# Substitutions in a minibinder against a family I36 peptidase inhibitor

The starting design was a 73-residue minibinder set against a family I36 peptidase inhibitor from Streptosporangiaceae. All structures were modeled, so every effect on binding described here is a prediction, not a measurement.

Target: MHPRKAITALTLACAMVATPAASASAAASASASAKPNLRACYDGKCKFTFTRGVNFRISSRYYGFSRVYVSKEYMGGMFNQDMVVVRAPGMTSSLGEGARGEFRYGKKRTLNFRVLSITDRGATIRFEG

Starting design: MKLRRMKHNGKPMFSVIMDADELKDPKAEKFLKELRKLLEVDQHTTSYSFIPEEKVEEIKKLAEKYGFEVEEV

The binder's Thr46, Ser47 and Ser49 formed backbone hydrogen bonds along a target strand at Thr92 and Ser94. Several mostly nonpolar binder side chains covered the target's Met75, Met78 and Phe79. Elsewhere, the binder's Lys2 and Arg4 formed salt bridges with target Glu102, as its Asp19 did with target Arg104.

Each variant was compared with the reference, meaning the best design up to that point.

## E22D

Glu22, in the binder's first helix, had no lasting contact with the target. Shortening it to aspartate was predicted to destabilize the complex severely, and the variant could not be placed reliably. The contacts did not explain this, although aspartate's lower helix propensity may have mattered.

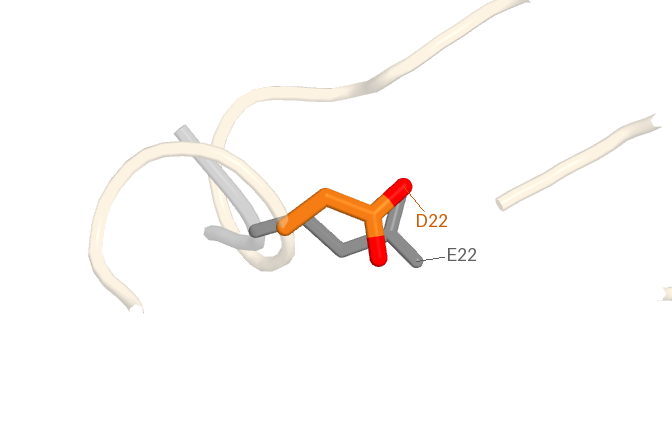
E22D, with no target residue near enough to draw; close-ups show old side chains in gray, new ones in orange and target residues in blue. In every panel, a dashed line is a polar contact in that particular model; some don't hold up in repeat predictions, and the text doesn't count them.

## F50G

The binder's loop residue Phe50 lay against target Phe79, Gln81, Gly96 and Glu97. Removing its side chain left predicted binding about the same, and the reference stood. Gly50 only grazed Phe79, and binder Ser49 lost two hydrogen bonds to the target backbone. New contacts may have compensated: binder Met6 reached target Arg100, and binder His8 engaged target Glu97.

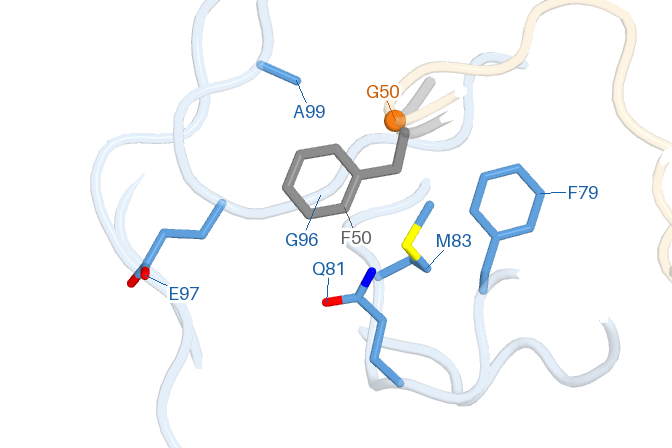
F50G with target Phe79, Gln81, Gly96 and Glu97.

## Q43W

Gln43, in a binder loop, hydrogen-bonded to the backbone of target Tyr74 and touched Met75. Tryptophan here was expected to hurt badly. No dependable binding arrangement emerged, possibly because the bulky indole could not reproduce the slim amide's hydrogen bond in that space.

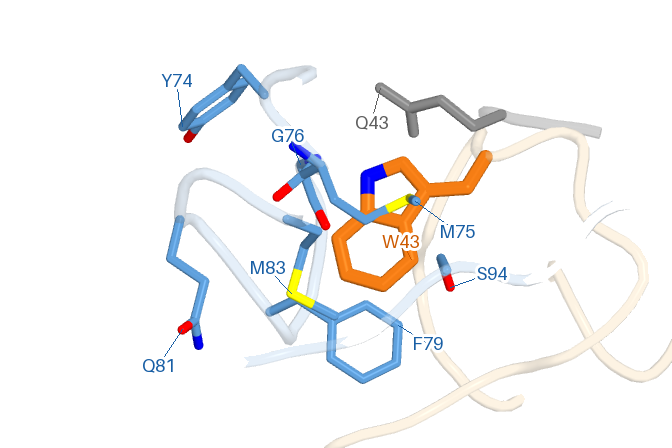
Q43W laid onto the reference pose, near target Tyr74, Met75 and Phe79.

## M6T

Met6, on the binder's first strand, rested on target Ala99. Threonine was predicted to destabilize the complex. It kept no steady target contact, which suggested that the short, branched side chain lacked methionine's reach.

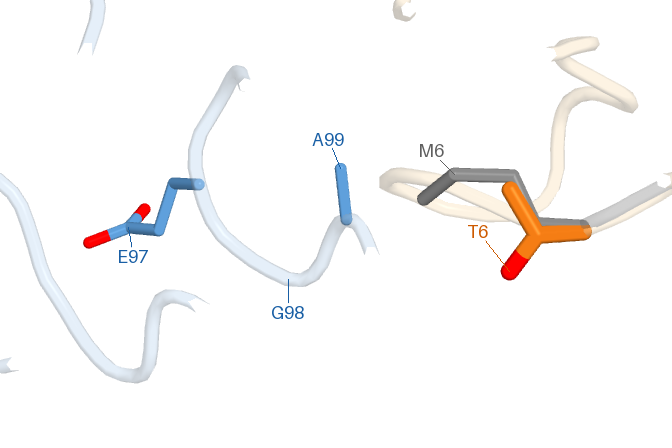
M6T beside target Glu97, Gly98 and Ala99.

## L39K

From the binder's second helix, Leu39 contacted target Met78 and Phe79 and shared a backbone hydrogen bond with Met78. The lysine substitution was expected to hurt greatly, leaving no trustworthy model of the complex. Putting a charge against two nonpolar side chains was the likely cost.

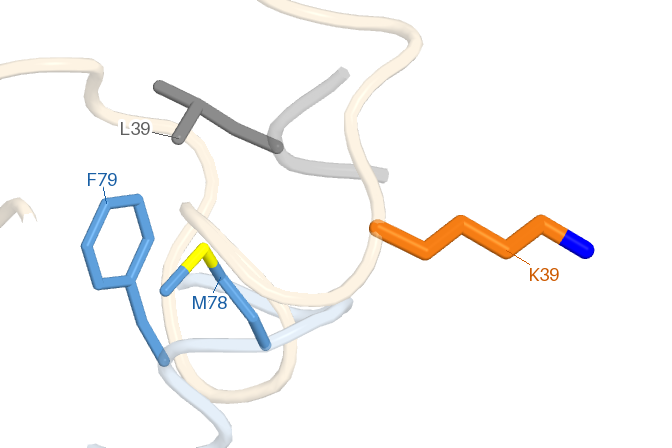
L39K overlaid on the reference pose, with target Met78 and Phe79.

## R4H

Arg4, on the binder's first strand, formed a salt bridge with target Glu102. A less stable complex was predicted with histidine. His4 only brushed target Arg100 and Glu102, although binder Ser47 gained a hydrogen bond to target Ser93. Histidine, being shorter and mostly neutral, probably could not replace the charge pair.

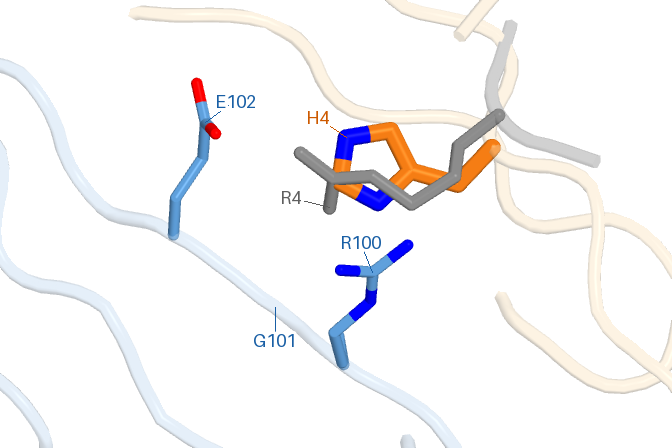
R4H near target Arg100, Gly101 and Glu102.

## D19S

The binder's loop residue Asp19 lay against target Arg104 in a salt bridge. Serine was predicted to destabilize the complex sharply, and the binder's position became uncertain. A small neutral hydroxyl was presumably a poor substitute for a carboxylate facing arginine.

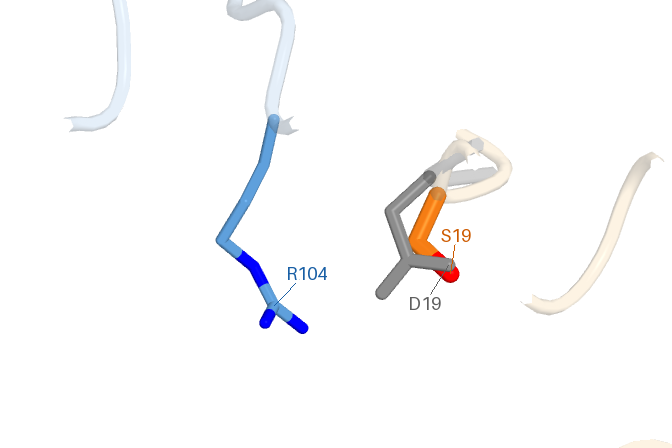
D19S superimposed on the reference pose, beside target Arg104.

## H44E

His44, in a binder loop, made only glancing contact with target Thr92. Glutamate was expected to help, and H44E was carried forward in the new reference. Glu44 had no persistent target partner, so direct contacts did not explain the gain; an effect on loop shape or overall charge was possible.

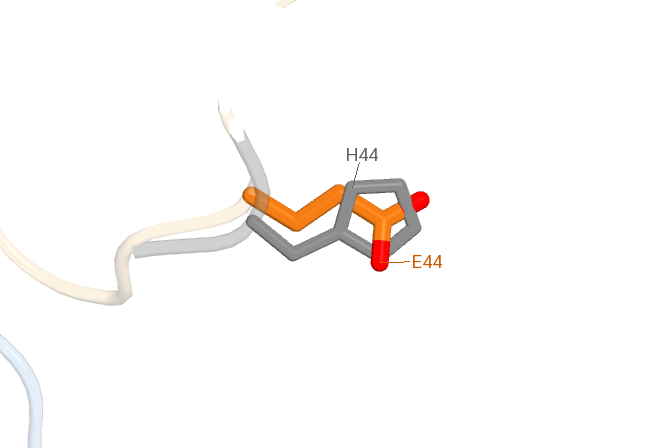
H44E, with no target residue close enough to show.

## R4Y

In this reference, binder Arg4 paired with target Glu102 but also sat near the like charge of target Arg100. The change to tyrosine was expected to hurt. Tyr4 leaned on Arg100 and hydrogen-bonded to Glu102. Together with the histidine result, this suggested that the salt bridge was worth more than relief from the nearby repulsion.

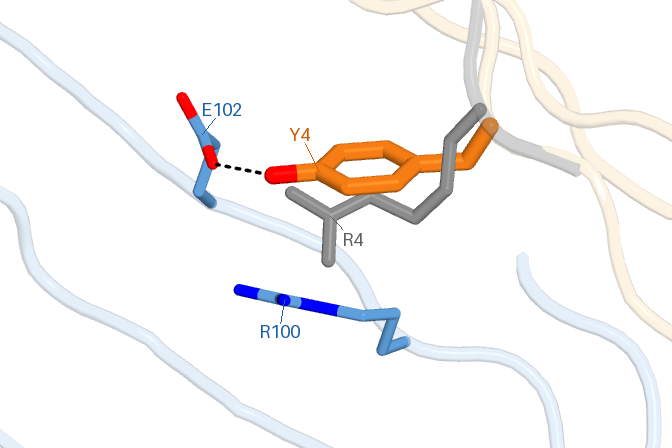
R4Y with target Arg100 and Glu102.

## V41K

Val41, in a binder loop, sat against target Phe79. Strong destabilization was predicted for lysine, and no reliable bound position was found. As at binder position 39, a charged group seemed ill suited to this hydrophobic patch.

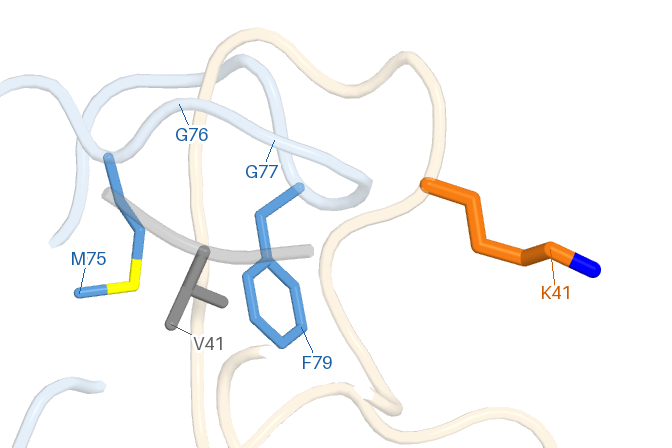
V41K laid onto the reference pose, near target Met75, Gly76, Gly77 and Phe79.

## M6K

The binder's Met6 still touched target Ala99. Lysine, similar in length, was expected to hurt substantially. Its charge ended up near target Arg114, while binder Ser47 lost a hydrogen bond to target Ser94 and binder Phe50 lost contact with target Glu97. Repulsion may have contributed, and both substitutions at this position pointed to a need for uncharged reach.

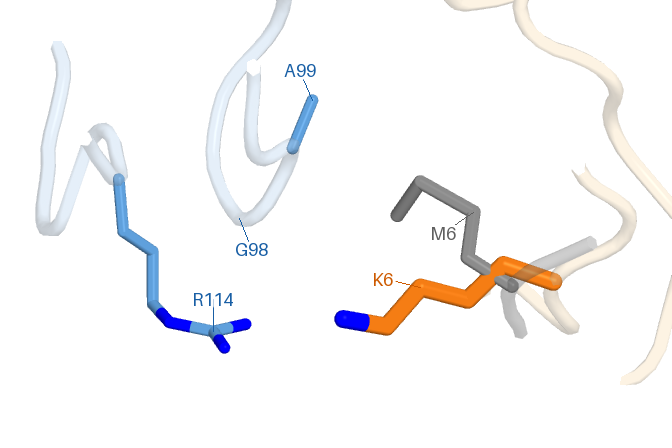
M6K with target Gly98, Ala99 and Arg114.

## P52D

Pro52, in a binder loop, contacted target Met78. With aspartate, the complex was predicted to be far less stable. Asp52 still touched Met78, but the binder shifted on the target. Proline's rigidity and nonpolar ring may both have helped hold the original arrangement.

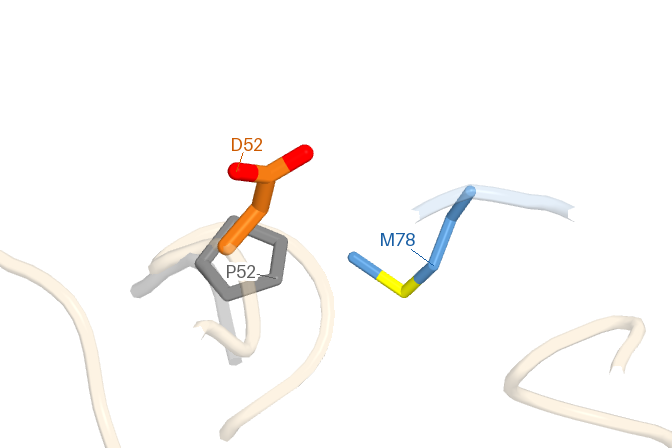
P52D beside target Met78.

## S49Y

The binder's loop residue Ser49 hydrogen-bonded to the backbone of target Ser94 and Gly96 and touched Leu95. Tyrosine was predicted to destabilize the complex heavily, and no convincing placement remained. A large ring probably could not fit where serine tucked against the strand.

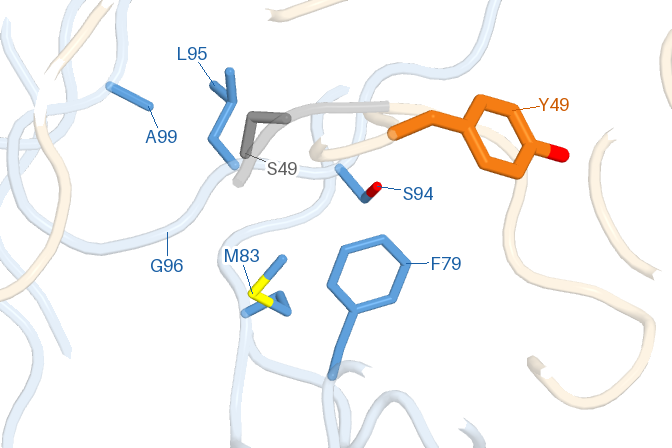
S49Y overlaid on the reference pose, near target Phe79, Ser94, Leu95 and Gly96.

## Y48F

Tyr48, in the same binder loop, rested on target Met75 and Phe79 in the reference. Removing its hydroxyl was predicted to stabilize the complex, so Y48F joined H44E. Phe48 merely skimmed target Ser94, binder Thr45 loosened from target Thr92, and binder Ser47 lost a hydrogen bond to Ser94. These reduced contacts did not account for the improvement.

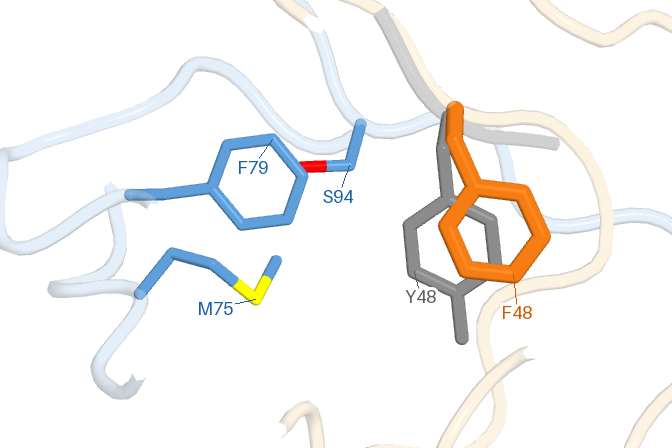
Y48F with target Met75, Phe79 and Ser94.

## T45I

The binder's loop residue Thr45 now only lightly touched target Met75, Thr92 and Ser94. Isoleucine was expected to help, and this variant became the reference. Ile45 settled against all three residues, although binder Ser49 lost its contact with target Leu95. The larger, nonpolar side chain likely filled space that threonine had left open while preserving its beta branching.

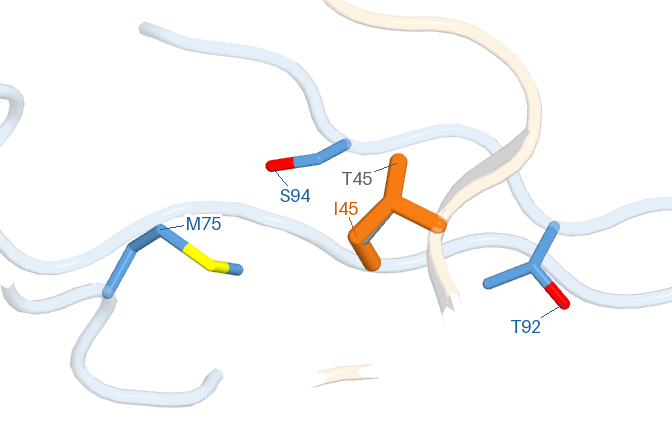
T45I with target Met75, Thr92 and Ser94.

## F50Y

Binder Phe50 still lay against target Phe79, Gln81, Gly96 and Glu97. Tyrosine was predicted to be roughly neutral and was not kept. It retained those contacts and added a hydrogen bond to the Glu97 backbone, while binder Arg4 was no longer close to target Arg100. The new bond may only have repaid the cost of taking the hydroxyl out of water.

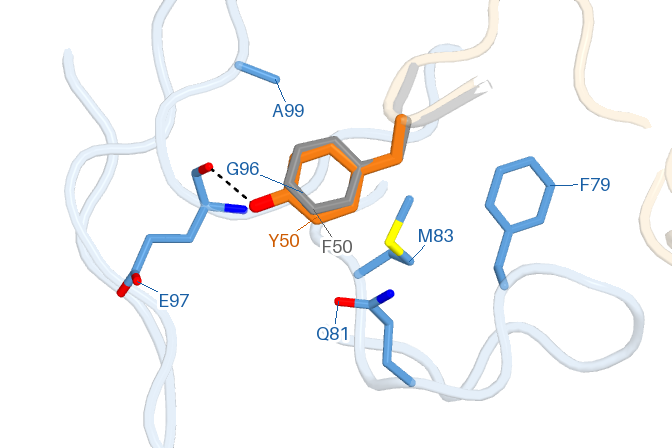
F50Y among target Phe79, Gln81, Gly96 and Glu97.

## The final design and what the target wanted

The best design combined H44E, Y48F and T45I. It was predicted to form a far more stable complex than the starting design, and its interface was modeled with confidence.

Final design: MKLRRMKHNGKPMFSVIMDADELKDPKAEKFLKELRKLLEVDQEITSFSFIPEEKVEEIKKLAEKYGFEVEEV

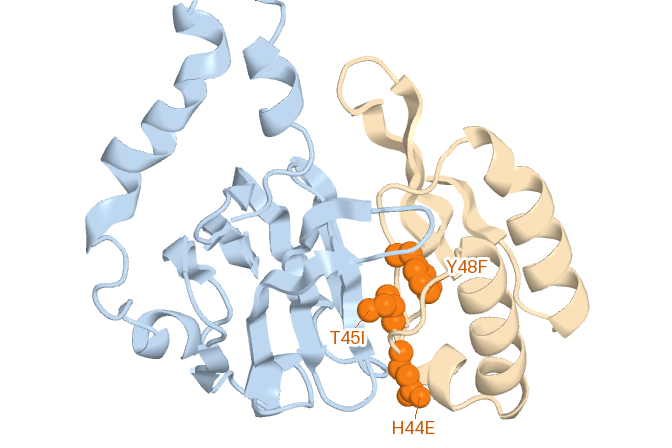
The whole final complex, with the target pale blue, the binder pale orange and the side chains that differ from the start as orange spheres.

The predictions favored a binder loop whose residues 46, 47 and 49 paired with the target backbone at Thr92 and Ser94, with a small serine at 49 and isoleucine at 45. They also favored nonpolar cover for the target's Met75, Met78 and Phe79, supplied by binder Leu39, Val41, Ile45 and Pro52, with Gln43 bonding to the nearby backbone. Binder Arg4 and Asp19 were preferred as charge partners for target Glu102 and Arg104, and the long, uncharged Met6 for reaching target Ala99.

Glutamate at binder position 44 and phenylalanine at 48 were favored for unclear reasons, while position 50 tolerated both glycine and tyrosine. The models argued against lysine at 6, 39 or 41, threonine at 6, large aromatics at 43 or 49, aspartate at 22 or 52, and giving up the salt bridges at 4 and 19.